Antibody mutations against a VRR-NUC domain-containing protein

The target was a VRR-NUC domain-containing protein from Agathobacter rectalis.

Target sequence: MQEKDIEKKLRIGIKGIGGLCLKWVSPGYTGVPDRMILLPGGIIRFAELKAPGKTERKRQIVVQRILRHMGFIVYNSVDSVDKVQHIVAECKEVIQHNE

Starting antibody Fv, numbered sequentially along each chain: VH: EVQLVESGGGLVQPGGSLRLSCAASEFIVKFSSMSWVRQAPGKGLEWVSVISDSGNIYYADSVKGRFTISRDNSKNTLYLQMNSLRAEDTGVYYCARLESDLIEYWGQGTLVTVSS VL: DIQMTQSPSSLSASVGDRVTITCQASQDVDQFLNWYQQKPGKAPKLLIFDIKILQTGVPSRFSASGSGTDFTFTISSLQPEDIATYYCHQSDDTPSTFGQGTRLEIK

Structure prediction before any mutation:
Amino acid sequence: MQEKDIEKKLRIGIKGIGGLCLKWVSPGYTGVPDRMILLPGGIIRFAELKAPGKTERKRQIVVQRILRHMGFIVYNSVDSVDKVQHIVAECKEVIQHNE
Amino acid sequence: EVQLVESGGGLVQPGGSLRLSCAASEFIVKFSSMSWVRQAPGKGLEWVSVISDSGNIYYADSVKGRFTISRDNSKNTLYLQMNSLRAEDTGVYYCARLESDLIEYWGQGTLVTVSS
Amino acid sequence: DIQMTQSPSSLSASVGDRVTITCQASQDVDQFLNWYQQKPGKAPKLLIFDIKILQTGVPSRFSASGSGTDFTFTISSLQPEDIATYYCHQSDDTPSTFGQGTRLEIK
């Protein structure tokens, strides 16, 4: 299963529950997660789809810790259909609790 | 809240075996980085093993070849199989969950005593 | 493996004192240096991560600084509940490693 196929399944799954899974590109601030997950109710979560090289991994870890310290959920190593299905189900549950 | 509950410690003779269990609640072990950290009586903390959220496994040199970390996803439980136990393996064994390689959640520990 | 060396091994201080503990890594650990507190009979607790960032709920009397291989942990005004053993920890390279610990006692 290619990273592109996993990305597509996540994006479609999040769209199917009323959210958006957008690519996050941040010029001038390196190491941000690959994906920003936006959910109804003003909820933002983040996802990393692949394991980067060693140097890039260190910067990503720093950013993940900052985001988690701020209170955001960051999903790591989103590299299987099973994990995508879990993320989508978890996001659906939080949307339903806001109803 | 995240909870980690260790069990399976006890008294065992040198050369013996034990299997430690860590039952997790409020998160899925399969999708998490999990670790064992031990502490000899009156001594400091020593990392033992980790299984990453991608399934990669690492061991401390002192236990490599004797200990095996594993998980049972149907029971949401982490294990540490300890074989060929030595007196220096005596200590409290903590189960831990990592967030971005940082140990944030610890169990209360289970005591392993390796003695004649 | 990266060796972590703490000083001192034990320390006695009075309530209200400023307490300083140092930690030295055998190689540059970048910013991946953390501090844990372990009270008697309890599991360790994360206090500070990535050199100087306080974990949520940790009192502001705790602070830390440093870079590369040399790090310092400070309690600005010691309180009775701060009786514990303190550990530095590097998470830069596998295996992650802890210092030998500093036992803090009240005079």

The structures and all the changes in binding described here came from prediction, not measurement.

The first variant combined heavy p.Asp101Gly with light p.Asp92Tyr. Heavy Asp101 had formed a salt bridge with target Arg57, and light Asp92 one with target Lys58. The predicted effect was neutral, so the starting design remained the running best. The glycine only grazed target Arg65, while the tyrosine lay against Lys58 with a backbone hydrogen bond, and heavy Ser54 gained a hydrogen bond to target Asp79. These contacts may have offset the lost bridges.

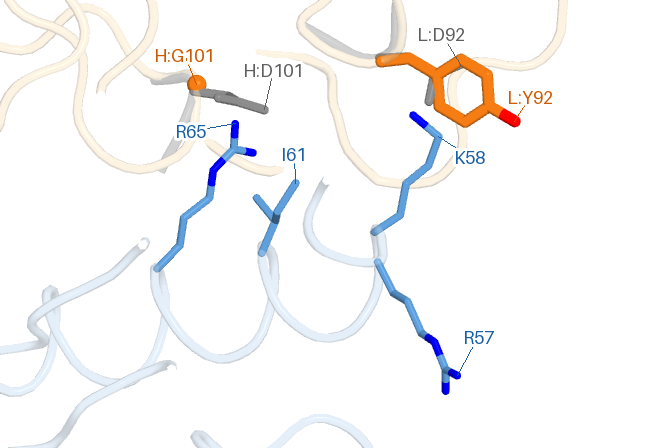
Heavy p.Asp101Gly and light p.Asp92Tyr near target Arg57, Lys58 and Arg65, with old side chains gray, new ones orange and target residues blue. Only one of the repeated predictions is pictured each time, with dashes for its possible hydrogen bonds; a bond that most other predictions lack is treated as absent in the text.

Next came heavy p.Asp101Gly alone, again removing the partner of target Arg57. The predicted effect was negligible, and the mutation was not kept. Glycine merely brushed target Arg65, so the bridge seemed dispensable, perhaps because pairing charges barely repaid the cost of pulling them from water.

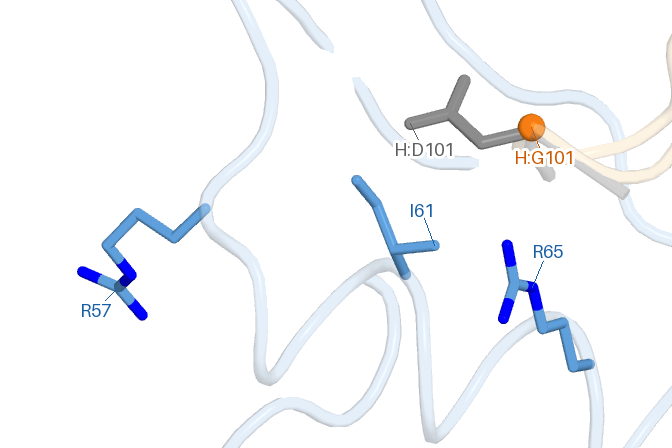
Heavy p.Asp101Gly with target Arg57, Ile61 and Arg65.

Light p.Phe49Trp and p.Thr56Leu changed a framework ring resting against target Arg65 and His69, and a threonine just within reach of His69. Their predicted effect was neutral, and neither was kept. Tryptophan met the same residues and leucine found no lasting contact, so the extra hydrophobic bulk apparently added little.

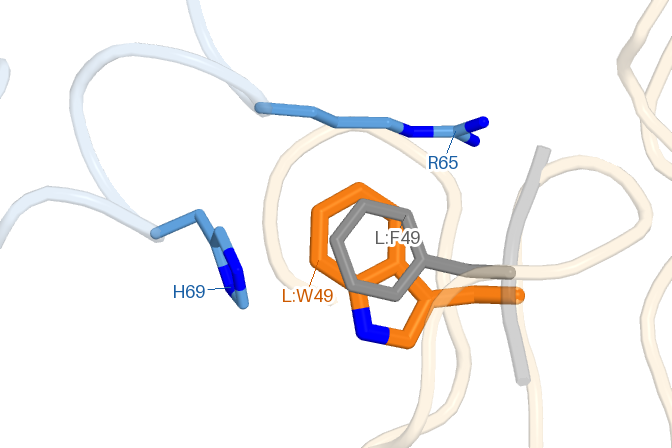
Light p.Phe49Trp with target Arg65 and His69.

Light p.Phe32Ile came with light p.Asp50Ser. The phenylalanine had covered target Lys58 and Val62, and the aspartate had leaned on target Arg65 and formed a salt bridge with it. Here the predicted effect was negative, and the pair was dropped. The complex could not be modelled reliably, leaving the new contacts unknown. Losing the broad ring, the charge or both could have been responsible.

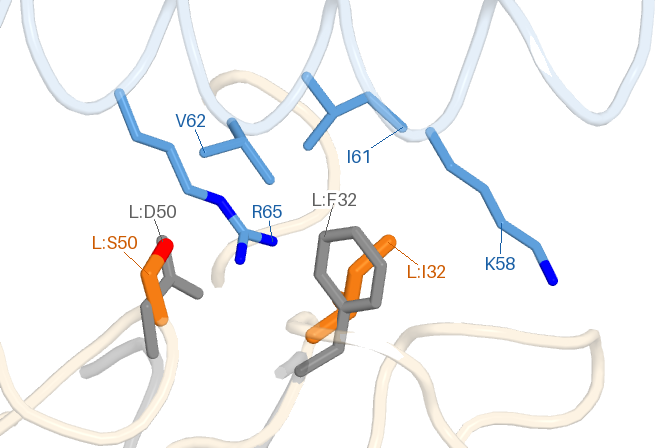
Light p.Phe32Ile and p.Asp50Ser with target Lys58, Val62 and Arg65.

Heavy p.Leu102Ile and light p.Asp50Glu altered residues that both lay against target Arg65, the aspartate also pairing with its charge. The predicted effect was strongly negative, and both were discarded. Again no trustworthy arrangement emerged. These mutations preserved chemical character but changed branching and length, which suggested that exact fit mattered around this arginine, though neither could be blamed individually.

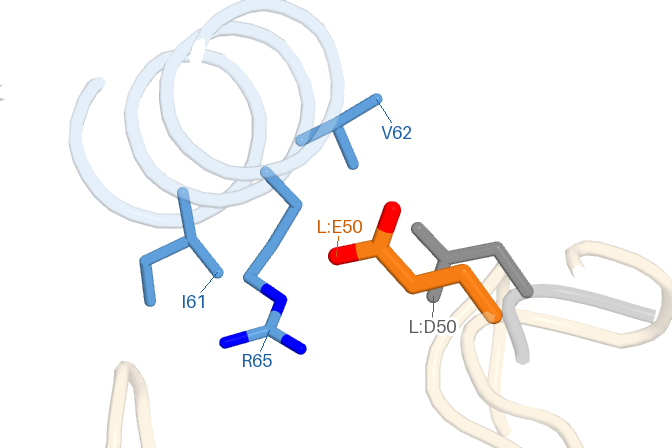
Light p.Asp50Glu with target Ile61, Val62 and Arg65.

Heavy p.Ser100Asp replaced a serine that hydrogen-bonded to target Gln64 and Arg68 and, through the backbone, to Arg65. Its predicted effect was negative, so the serine stayed. Aspartate kept the backbone bond, bridged to target Arg57 and touched Ile61, but lost the bonds to Gln64 and Arg68. Elsewhere, heavy Glu99 gained a backbone bond to Arg65 and light Asp30 a bridge to target Lys58, while heavy Asp53 released target Ser77. The new charge pairs apparently could not replace a well-placed hydroxyl.

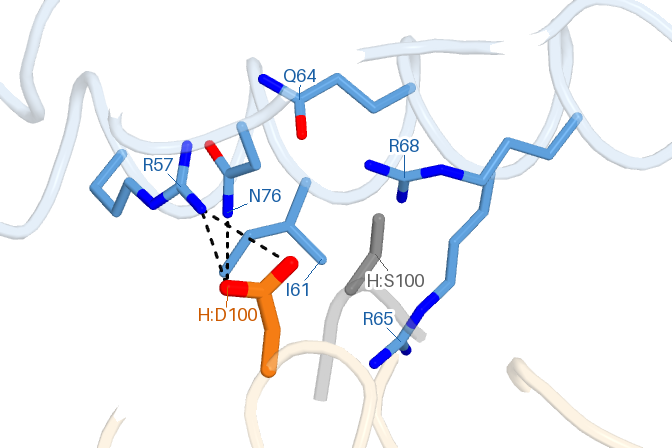
Heavy p.Ser100Asp with target Arg57, Ile61, Gln64, Arg65 and Arg68.

Heavy p.Asp101Gly returned alongside light p.Gln55Lys, changing the partner of target Arg57 and a glutamine at the fringe of target His69. The predicted effect was positive, and this variant became the running best. Glycine only skimmed target Arg65, lysine stayed marginal to His69, and heavy Glu99 lost its bridge to target Arg68. Since glycine alone had been neutral, the lysine or the combination probably mattered, but the contacts did not explain how.

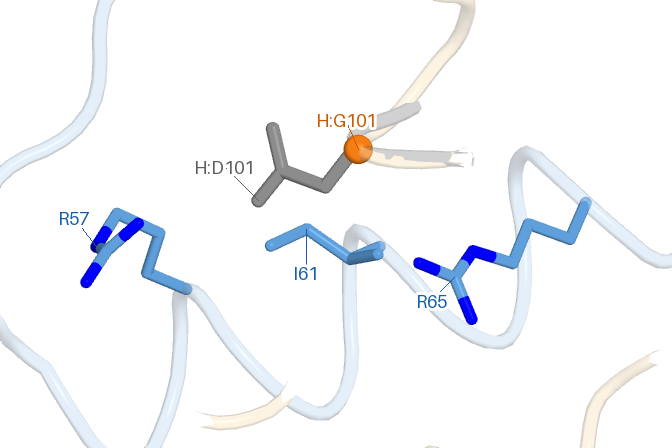
Heavy p.Asp101Gly with target Arg57, Ile61 and Arg65.

On that background, light p.Leu54Ala and p.Asp92Tyr replaced a leucine with a backbone hydrogen bond to target His69 and the aspartate bridging to target Lys58. The predicted effect was negligible, leaving the running best unchanged. Alanine scarcely reached His69, while tyrosine again lay along Lys58 with a backbone bond. Lysine offers a hydrocarbon stem as well as a charged tip, which may explain why either partner served.

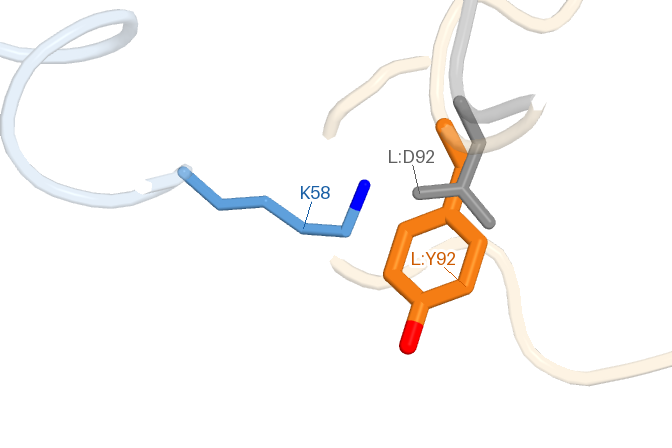
Light p.Asp92Tyr with target Lys58.

Heavy p.Phe31Trp was paired with light p.Ile53Thr. The phenylalanine had nestled against target Asp82, Lys83 and His86, and the isoleucine against target His69. The predicted effect proved negative, and neither was retained. Both replacements kept the same partners, so the contacts offered no explanation. The larger ring may have fitted less well, or threonine may have provided too little nonpolar surface.

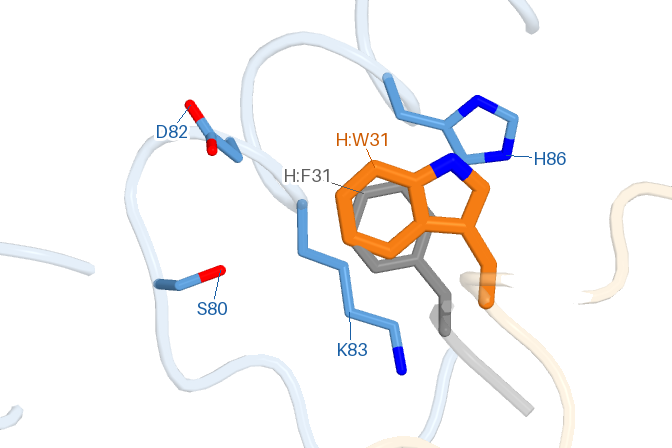
Heavy p.Phe31Trp with target Asp82, Lys83 and His86.

Then came heavy p.Asp53Asn with light p.Lys55Leu. The aspartate had been hydrogen-bonding to target Asn76 and Ser77, and the lysine had hardly touched target His69. This pair had a negative predicted effect and was set aside. Asparagine switched to a backbone bond with target Lys83, and leucine remained peripheral. Heavy Glu99 regained its bridge to target Arg68, but light Leu54 lost its backbone bond to His69. Removing the recently acquired lysine was a plausible, unproven cause.

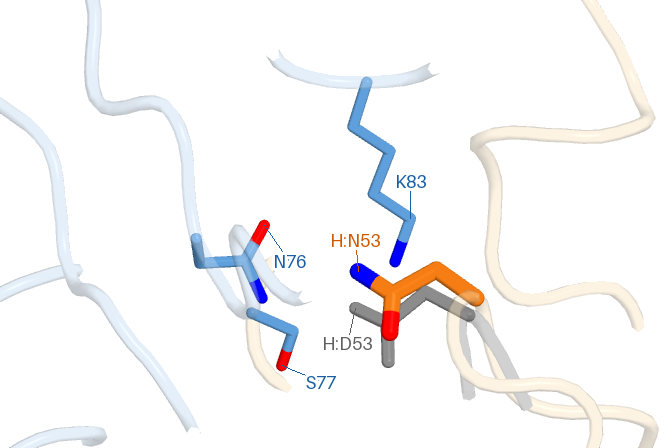
Heavy p.Asp53Asn with target Asn76, Ser77 and Lys83.

Light p.Ser91Asp changed a CDR-L3 serine that hydrogen-bonded to target Arg65. With a positive predicted effect, it joined the running best. Aspartate formed a salt bridge with Arg65, and light Asp92 gained a backbone bond to target Lys58, although light Asp50 no longer pressed as closely on the arginine. A carboxylate probably suited this spot because it could both accept hydrogen bonds and complement the positive charge.

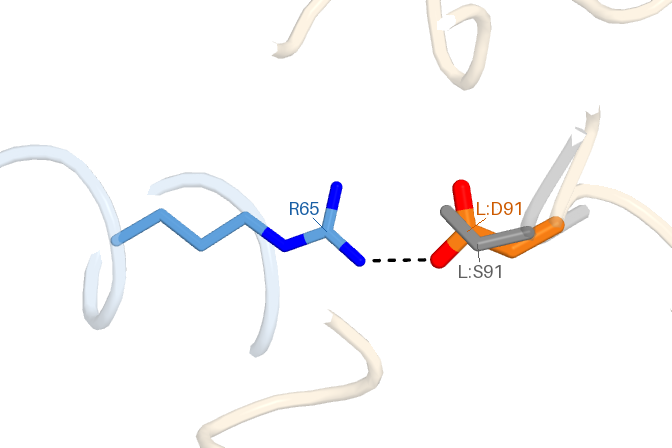
Light p.Ser91Asp with target Arg65.

Heavy p.Asp53Asn was tried again, now with light p.Pro95Arg. The aspartate still bonded to target Asn76 and Ser77, while the proline had no persistent target contact. The predicted effect was positive, and both entered the running best. Asparagine again made a backbone bond to target Lys83, and arginine found no stable partner. Because the same asparagine had appeared in a poorer variant, it could not simply take the credit; the arginine might have acted indirectly, through loop shape or charge.

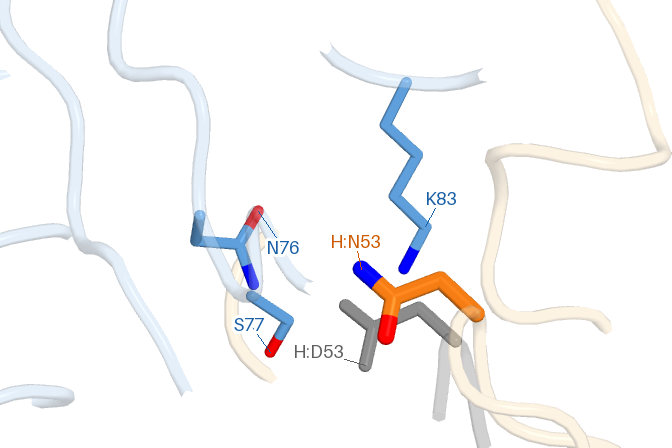
Heavy p.Asp53Asn with target Asn76, Ser77 and Lys83.

Heavy p.Asn53Asp and light p.Asp91Ala changed the residue with the backbone bond to target Lys83 and one bridging to target Arg65. Their predicted effect was strongly negative, and neither was adopted. Heavy Asp53 recovered its bonds to target Asn76 and Ser77, but alanine scarcely met Arg65. Light Asp50 settled back against that arginine, and heavy Glu99 lost its close fit with target Arg68. Given the earlier gain from light Asp91 alone, its removal was the likelier cause.

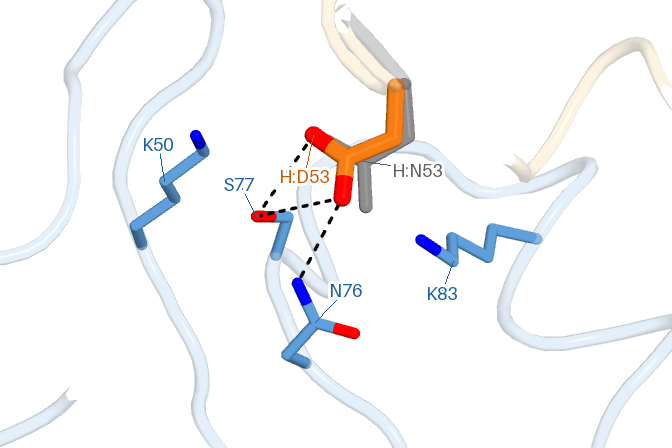
Heavy p.Asn53Asp with target Asn76, Ser77 and Lys83.

In CDR-H3, heavy p.Ser100Gly and p.Leu102Tyr replaced the serine bonded to target Gln64, Arg65 and Arg68 and the leucine flanking Arg65. The predicted effect was again strongly negative, so both were rejected. Glycine retained only the backbone bond to Arg65, and tyrosine still contacted that arginine. Heavy Asn53 gained a bond to target Ser77, while light Asp92 lost its backbone bond to target Lys58. The missing hydroxyl fitted the earlier result at heavy position 100, though tyrosine's bulk could also have contributed.

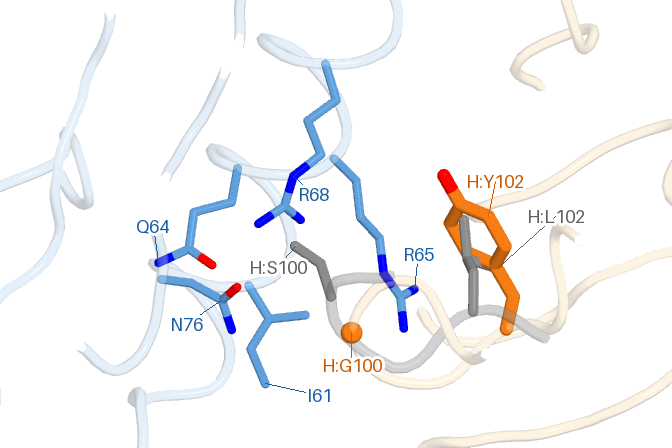
Heavy p.Ser100Gly and p.Leu102Tyr with target Gln64, Arg65 and Arg68.

Light p.Phe32Tyr and p.Leu54Tyr changed the ring now spanning target Lys58, Val62 and Arg65, and a leucine by then only grazing target His69. The predicted effect was negative, and the running best stood. Light Tyr32 kept Lys58 and Val62 but lost Arg65, while light Tyr54 made a backbone bond to His69. The added hydroxyl may have displaced the ring at position 32, although that mutation was not isolated.

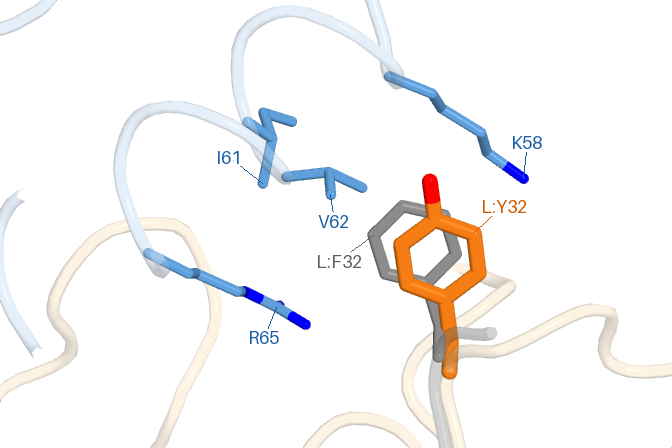
Light p.Phe32Tyr with target Lys58, Val62 and Arg65.

Heavy p.Ile28Thr and light p.Val29Ile altered an isoleucine resting on target His86 and a valine without a regular target partner. Their predicted effect was neutral, and neither was carried forward. Threonine only brushed His86 and light Ile29 made no lasting contact, suggesting that this contact with His86 contributed little.

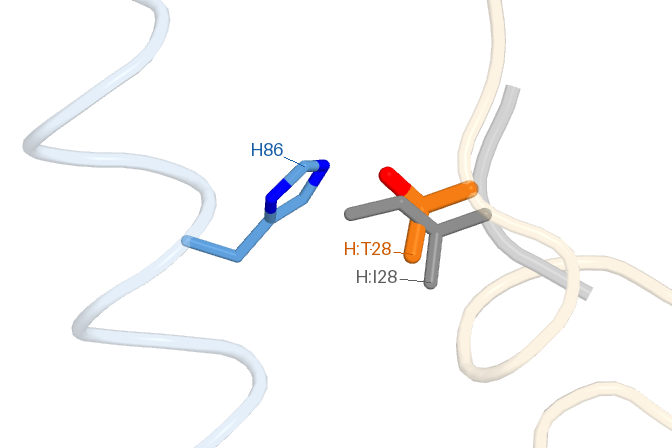
Heavy p.Ile28Thr with target His86.

Light p.Gln31Leu replaced a glutamine lying against target Val62. The predicted effect was negligible, and glutamine stayed. Leucine made the same contact, so a more hydrophobic neighbor apparently offered this valine no advantage.

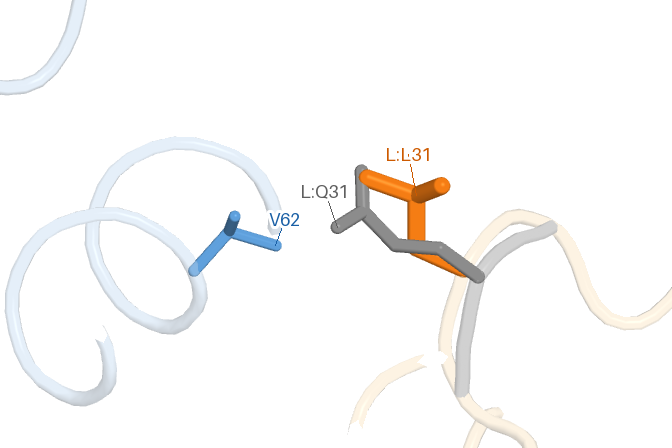
Light p.Gln31Leu with target Val62.

The overall best design carried heavy p.Asp53Asn and p.Asp101Gly with light p.Gln55Lys, p.Ser91Asp and p.Pro95Arg. Together their predicted effect relative to the start was strongly positive, and the interface was modelled with confidence.

Final sequence: VH: EVQLVESGGGLVQPGGSLRLSCAASEFIVKFSSMSWVRQAPGKGLEWVSVISNSGNIYYADSVKGRFTISRDNSKNTLYLQMNSLRAEDTGVYYCARLESGLIEYWGQGTLVTVSS VL: DIQMTQSPSSLSASVGDRVTITCQASQDVDQFLNWYQQKPGKAPKLLIFDIKILKTGVPSRFSASGSGTDFTFTISSLQPEDIATYYCHQDDDTRSTFGQGTRLEIK

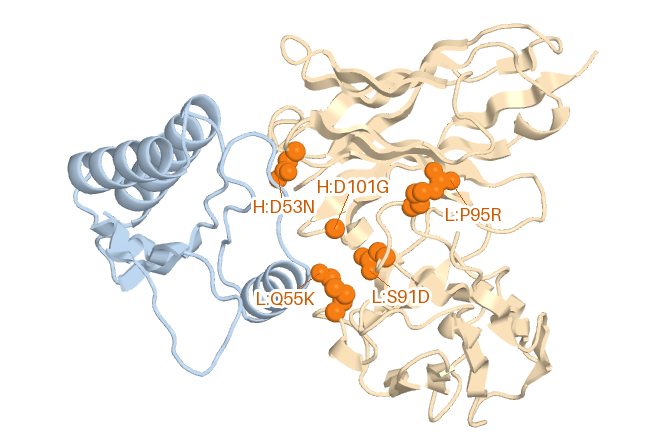
The final complex, with the target pale blue, the antibody pale orange and side chains differing from the start as orange spheres.

The predictions favored a binder built around target Arg65, with aspartates at light 50 and 91 meeting its charge, and heavy Leu102, light Phe32 and light Phe49 lying against it. Light Asp91 was the only gain traced to a single mutation. They also favored a small hydroxyl at heavy 100 for target Gln64 and Arg68, beside heavy Glu99, whose bridge to Arg68 was present in the final model.

Further out, the favored design kept heavy Phe31 against target Asp82, Lys83 and His86, heavy Lys30 paired with Asp82, and nonpolar light Ile53 against target His69. Heavy Asn53 and light Lys55 and Arg95 belonged to the better combinations, for uncertain reasons. Heavy 28 and 101 and light 31 and 92 appeared more tolerant, and light 49 accepted a larger ring.

The predictions argued against replacing heavy Ser100 or removing the light Asp91 charge and, on evidence from paired mutations, against reshaping light 32, light 50 or heavy 102. Neither extra bulk nor extra salt bridges were dependable gains; what they favored was a charge placed precisely beside target Arg65, with the surrounding fit preserved.